# Redesigning a minibinder for a Sneathiella DUF3253 protein

The starting design is a helical, 76-residue minibinder with no reliably predicted position on its target, a DUF3253 domain-containing protein from Sneathiella. All structures and outcomes here are computed predictions, untested by experiment.

Target: MTDARNKSDDEATSPAEEDPVIGYILRAVSSGKDVAPQEIAAAIAADRAKPTAPEDIWRKYMTAVRQQAIHLARQDKLLIIRKGEVADPNDFKGLYKLRKVSSD

Starting design: QISIEKWADYLAEQFLEDNIKDDEDIKEFADIFIWLMKRNGVSKNDQKKIGKRVYEKYGEAFKKAYLFMQKKLKNQ

Predicted starting complex, target first:
Amino acid sequence: MTDARNKSDDEATSPAEEDPVIGYILRAVSSGKDVAPQEIAAAIAADRAKPTAPEDIWRKYMTAVRQQAIHLARQDKLLIIRKGEVADPNDFKGLYKLRKVSSD
Amino acid sequence: QISIEKWADYLAEQFLEDNIKDDEDIKEFADIFIWLMKRNGVSKNDQKKIGKRVYEKYGEAFKKAYLFMQKKLKNQ
């Protein structure tokens, strides 16, 4: 089994290319609308879940979306929105949506 | 393939994990879950049963969510 990690010390991959969940998040928020994580998890499940996947695989994608959303928000690459306001990615609870970061 | 009972458990778990309390969050949660169930092929009638099951099984905290779901599904 060839280990691609051994070979690619200097390979510069964006987070979106390295983890497809990041790509789904950034693509979903690119419209400028606030997007619920369930919408992103459903899109991932529709594209990538194998026929043999557990019946509740969409819940696993929910966890992955949350983890990557926090990661991106800590890097100022994504906003986590609660009740219309930007939330602290290190300390938030409850229903949230995701919003793209504006250059303006 | 996901049963009414499993959907009810998933809904309740997410509702509690997200600590949903005020009417705006409850309404938005109901909308999101109706959308999710519809995308997974759950009939309108079964969506009503799932909401009712959540309230029956997990109690008063889910009454407002159940009522919002029933009203939304009745209107369309």
């Amino acid at each position: 089994m060839t280990d691609a990690r051994n070979k690619s010390d200097d390979e510069a991959t964006s987070p979106a290319e390295e983890d497809p969940v990041i790509g789904y998040i950034l693509r979903a928020v690119s419209s400028g609308k606030d997007v619920a994580p369930q919408e992103i998890a459903a899109a991932i499940a529709a594209d990538r879940a194998k026929p043999t996947a557990p019946e509740d695989i969409w819940r696993k994608y929910m966890t992955a979306v949350r983890q990557q959303a926090i990661h991106l928000a800590r890097q100022d690459k994504l906003l986590i929105i609660r009740k219309g306001e930007v939330a602290d990615p290190n300390d938030f609870k409850g229903l949230y949506k995701l919003r793209k970061v504006s250059s303006d | 393939q996901i049963s009414i009972e499993k959907w009810a458990d998933y809904l309740a778990e997410q509702f509690l994990e997200d600590n949903i309390k005020d009417d705006e969050d409850i309404k938005e949660f109901a909308d999101i879950f109706i959308w999710l169930m519809k995308r997974n092929g759950v009939s309108k009638n079964d969506q009503k049963k799932i909401g009712k099951r959540v309230y029956e099984k997990y109690g008063e905290a889910f009454k407002k969510a159940y009522l919002f779901m029933q009203k939304k599904l009745k209107n369309q």

Each mutant is compared with its parent, the best design so far. Residues belong to the binder unless marked as the target's.

## D18T and D22Y

Problem: Is D18T with D22Y a gain, a loss or neutral for binding?

Solution: A predicted loss. Helix 1 and the following loop each give up a negative charge. Neither design docks reliably, so contacts cannot explain it.

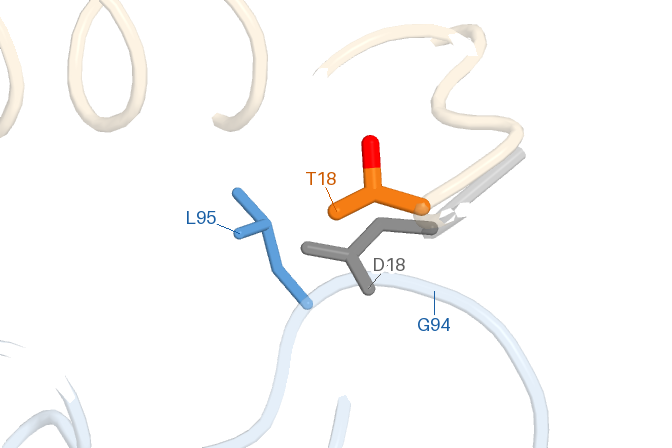
D18T near target Gly94 and Leu95, with the old side chain gray, the new one orange and target residues blue. Here and below, any dashes link polar atoms that lie close in one sampled model; some don't hold up in repeat predictions, and the text doesn't count them.

## Y10I and Q14D

Problem: Up, down or flat: binding after Y10I and Q14D?

Solution: Sharply up, by prediction, making this the parent. A defined pose appears: on helix 1, Ile10 rests against target Trp58 and Arg59, while Asp14 hydrogen-bonds to target Gln38 and forms a salt bridge with target Arg66. That charge pairing may anchor the helix, though neither swap is isolated.

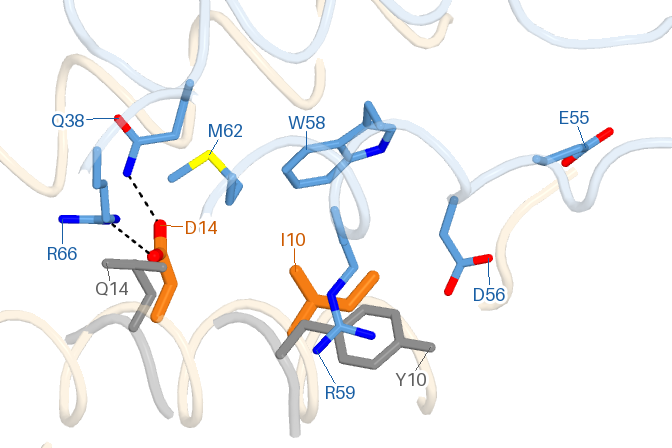
Y10I and Q14D with target Gln38, Trp58, Arg59 and Arg66.

## I2H, K6E and I32Y

Problem: How do I2H, K6E and I32Y change affinity?

Solution: They are predicted to lower it greatly, and the pose becomes uncertain. In the parent, Ile2 contacts target Glu55 and Asp56, Lys6 pairs with target Asp56, and Ile32 nestles against target Ala36, Gln38 and Leu95. Charge reversal or tyrosine's bulk could disrupt this fit.

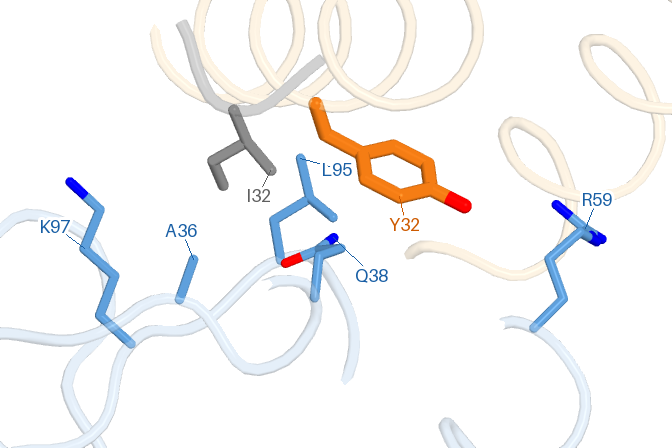
I32Y with target Ala36, Gln38 and Leu95.

## L16K and D18Q

Problem: Would L16K with D18Q be preferred over the parent?

Solution: No; predicted binding is about equal, so the parent stays. Position 16 makes no lasting contact either way. Gln18 loses aspartate's salt bridge to target Arg66 but still leans against it, perhaps compensating.

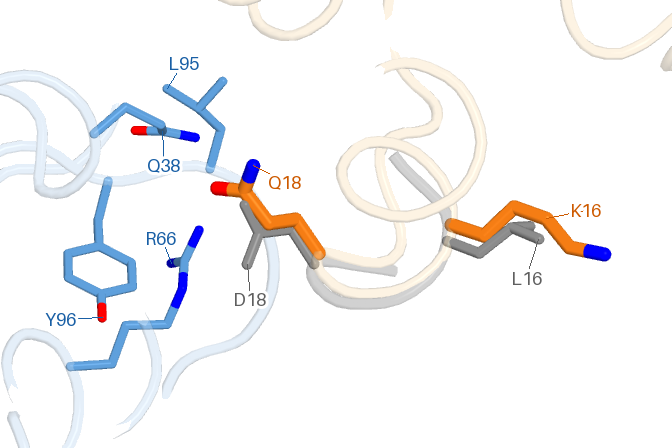
D18Q and L16K with target Gln38, Arg66 and Leu95.

## Q1G, D14S and D25H

Problem: Gain, loss or neutral for Q1G, D14S and D25H?

Solution: A large predicted loss, leaving no dependable pose. The parent's Gln1 backbone bonds to target Glu55, while Asp14 and Asp25 pair with target Arg66 and Arg82, respectively. Removing both acids plausibly loosens helices 1 and 2.

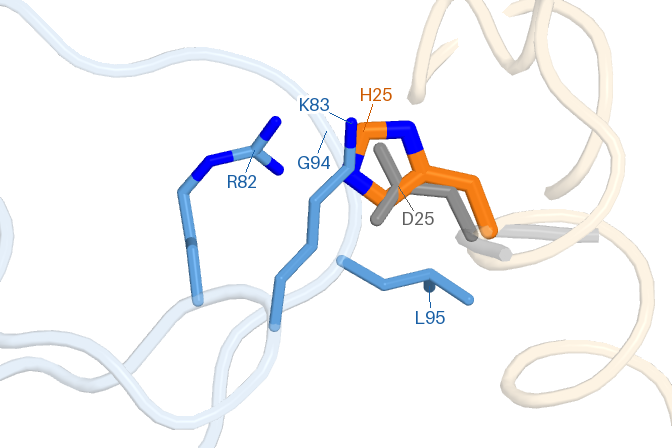
D25H with target Arg82, Lys83 and Leu95.

## I10E and R39A

Problem: Does binding go up, down or stay flat after I10E and R39A?

Solution: Far down in the prediction, with docking unresolved. Ile10 had covered target Trp58 and Arg59, and Arg39 had touched target Ala42. Charge beside the tryptophan, or alanine's short reach, may spoil the packing.

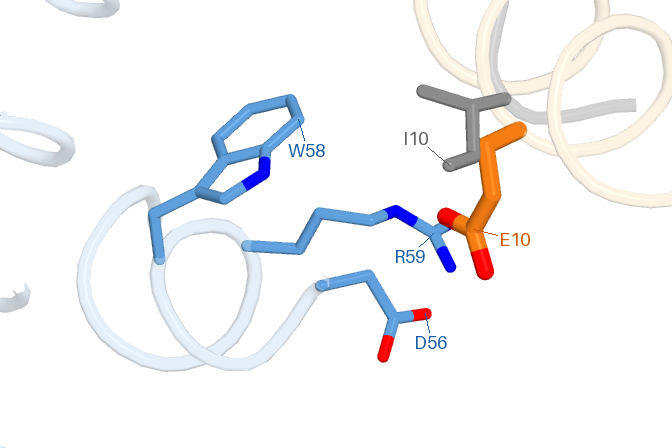
I10E overlaid on the parent's pose, with target Asp56, Trp58 and Arg59.

## D14V and E28D

Problem: What do D14V and E28D do to affinity?

Solution: Modelled affinity falls steeply. Val14 cannot keep aspartate's bonds to target Gln38 and Arg66. On helix 2, the shorter Asp28 only grazes target Leu95 and Lys97, losing the salt bridge to the latter. Both charge and reach may matter.

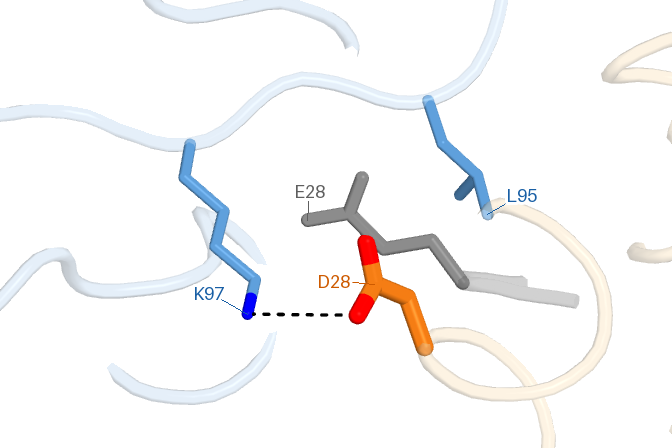
E28D with target Leu95 and Lys97.

## I10Y, E13K and K27E

Problem: Would the I10Y, E13K and K27E mutant be preferred over the parent?

Solution: Yes, it is predicted to bind better and becomes the parent, retaining Asp14. The restored Tyr10 lies against target Asp56 and Arg59, hydrogen-bonding to the aspartate. Lys13 forfeits a salt bridge to target Arg59, and position 27 still has no stable contact. Tyrosine's hydroxyl is a plausible, unproven contributor.

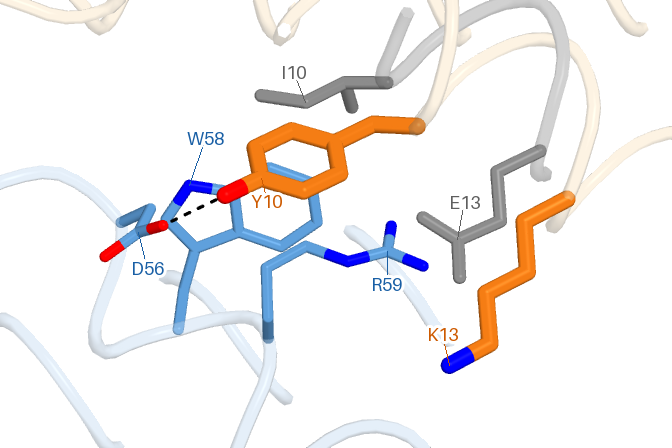
I10Y and E13K with target Asp56, Trp58 and Arg59.

## S3I, Y10I and N19L

Problem: Are S3I, Y10I and N19L together a gain, a loss or neutral?

Solution: A heavy computed loss, without a settled pose. Isoleucine cannot make Tyr10's hydrogen bond to target Asp56. In the loops, Asn19 had touched target Lys93, whereas Ser3 had no regular partner.

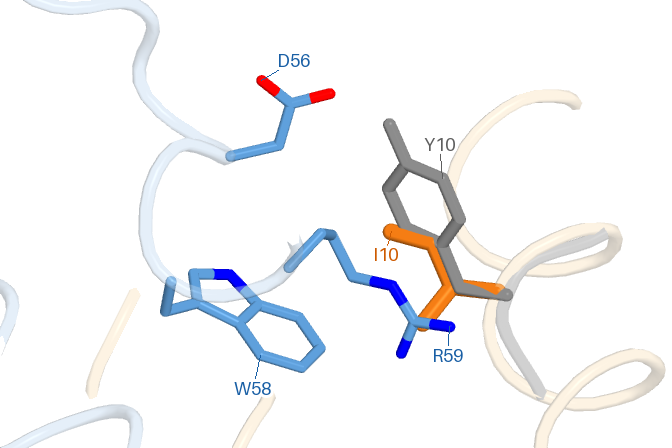
Y10I overlaid on the parent's pose, with target Asp56, Trp58 and Arg59.

## I2N and D18Q

Problem: Up, down or flat after I2N and D18Q?

Solution: Predicted binding is far down. Asn2 releases target Glu55 and Asp56, while Gln18 loses the salt bridge to target Arg66 and a backbone bond to target Gly94. D18Q was tolerated earlier, which casts suspicion on I2N, although the parent differed.

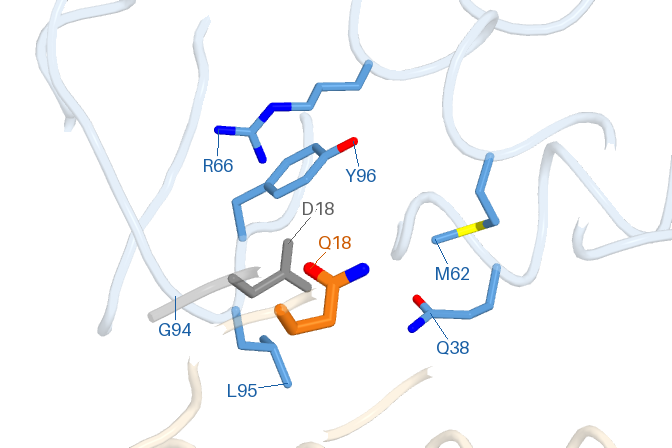
D18Q with target Gln38, Arg66, Gly94 and Leu95.

## E5D and M37L

Problem: How do E5D and M37L affect affinity?

Solution: They are expected to lower it greatly. Neither position, on helices 1 and 2 respectively, steadily touches the target before or after, so contacts leave this unexplained.

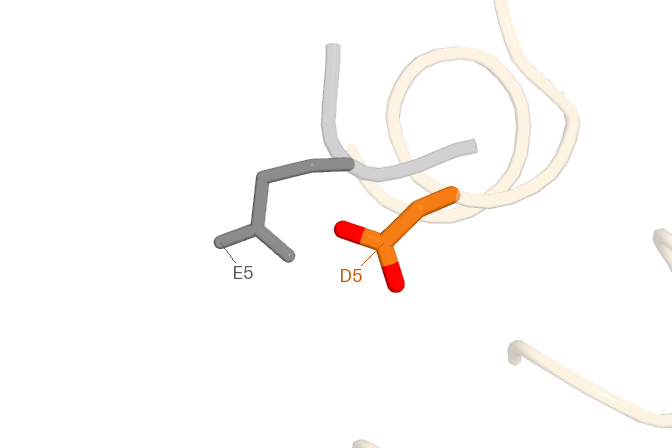
E5D, with no target residue close enough to draw.

## Y10I, N19G and K74N

Problem: Would Y10I, N19G and K74N improve on the parent?

Solution: No, the parent is predicted to bind far better. Ile10 keeps packing but loses the hydrogen bond to target Asp56, Gly19 leaves target Lys93, and position 74 remains unengaged. Asp14 and Asp18 both lose their salt bridges to target Arg66, perhaps because glycine loosens the adjoining loop.

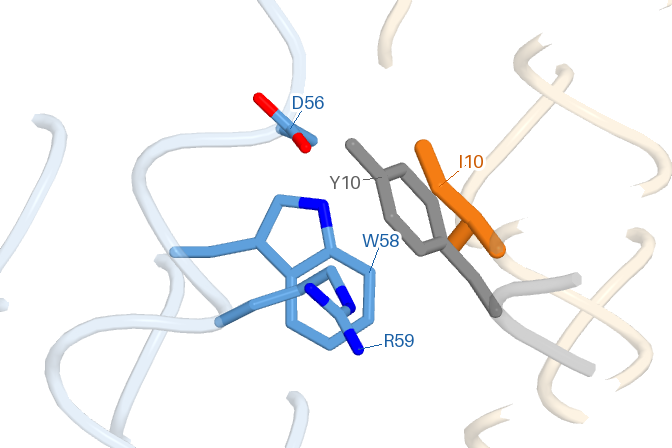
Y10I with target Asp56, Trp58 and Arg59.

## K13E, D22E and D25W

Problem: Gain, loss or neutral for K13E, D22E and D25W?

Solution: A large modelled loss. Glu13 regains its salt bridge to target Arg59, but positions 22 and 25 lose theirs to target Lys83 and Arg82. Trp25 spreads across those residues and target Leu95 through Lys97, while Asp14 and Asp18 no longer pair with target Arg66. Broader packing apparently cannot replace these charge pairs.

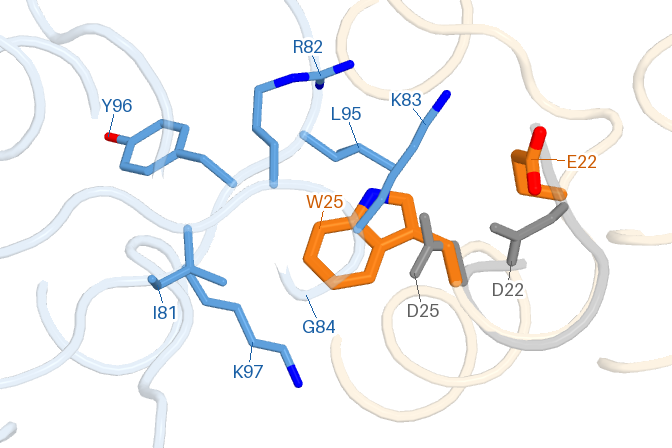
D25W and D22E near target Arg82, Lys83 and Leu95, with the parent overlaid on the new pose.

## Q1S, I2H and W35Y

Problem: Is binding up, down or flat with Q1S, I2H and W35Y?

Solution: Steeply down, as computed. Ser1 and His2 lose the backbone bonds to target Glu55. On helix 2, the smaller Tyr35 still meets target Glu39 but misses target Ala42. Either change could weaken the fit.

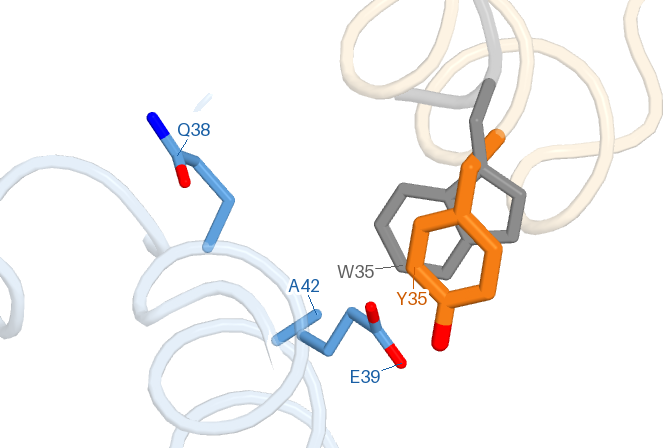
W35Y with target Gln38, Glu39 and Ala42.

## Q1S and Y10I

Problem: How does affinity respond to Q1S and Y10I?

Solution: Predicted affinity drops. Ser1 keeps the backbone bond to target Glu55, but Ile10 loses the hydrogen bond to target Asp56, making Y10I the likelier cause. Asp14's salt bridge to target Arg66 also disappears.

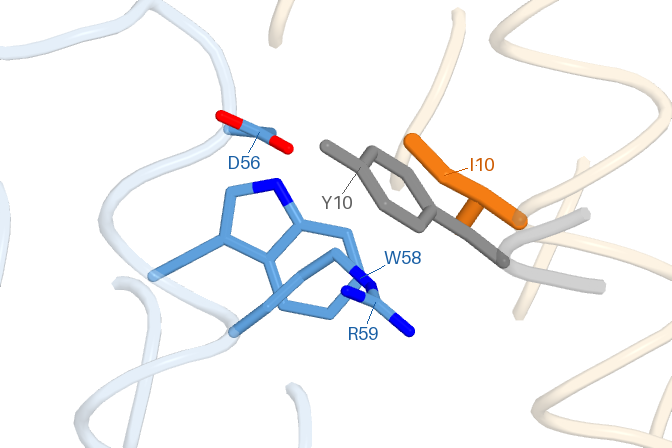
Y10I beside target Asp56, Trp58 and Arg59.

## S3I and Y10I

Problem: Would S3I with Y10I be preferred over the parent?

Solution: No, predicted binding strongly favors the parent. Reliable docking vanishes even without N19L. Y10I alongside Q1S kept a pose, so S3I may add to the damage, though Ser3 has no steady contact to explain why.

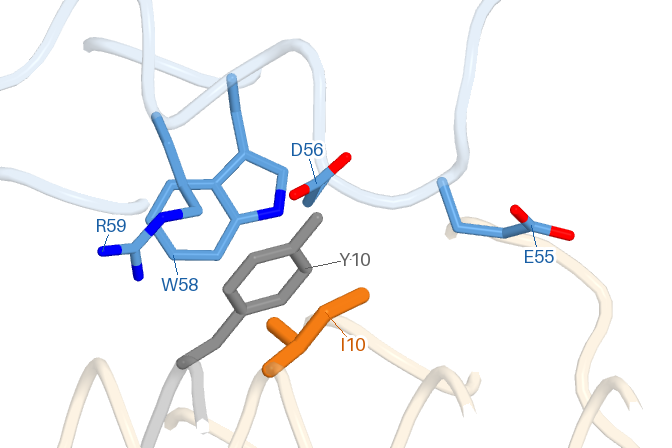
Y10I with target Glu55, Asp56, Trp58 and Arg59.

## What the target wants

The best design carries E13K, Q14D and K27E, with Tyr10 restored. It docks confidently and is predicted to bind far better than the start.

Final design: QISIEKWADYLAKDFLEDNIKDDEDIEEFADIFIWLMKRNGVSKNDQKKIGKRVYEKYGEAFKKAYLFMQKKLKNQ

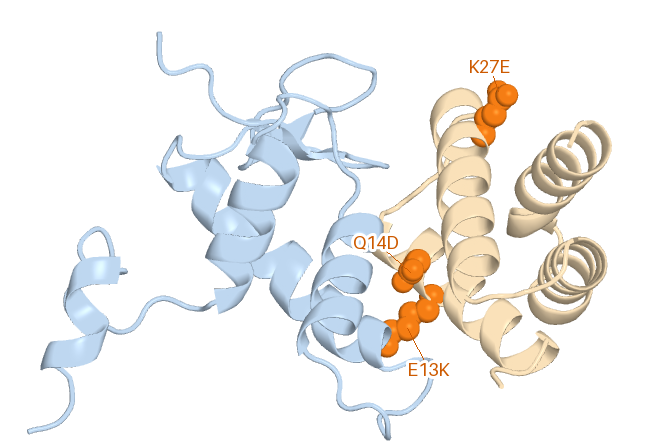
The final complex, with the target pale blue, the binder pale orange and side chains that differ from the start as orange spheres.

The predictions favor acids facing the target's basic residues: Asp14, Glu17 and Asp18 around target Arg66, Asp22 at target Lys83, Asp25 at target Arg82, and Glu28 reaching target Lys97. They also favor packing by Ile2 at target Glu55 and Asp56, Ile32 at target Leu95, and Trp35 at target Glu39 and Ala42. Isoleucine can serve at position 10, but the best design appears to prefer tyrosine, which both packs and hydrogen-bonds.

Because the swaps come in groups, individual preferences remain inferences. The predictions discourage removing the acids at 14 and 25, shortening Glu28, and placing polar residues at 2 or isoleucine at 3. Even conservative swaps without direct target contacts can carry a large predicted cost.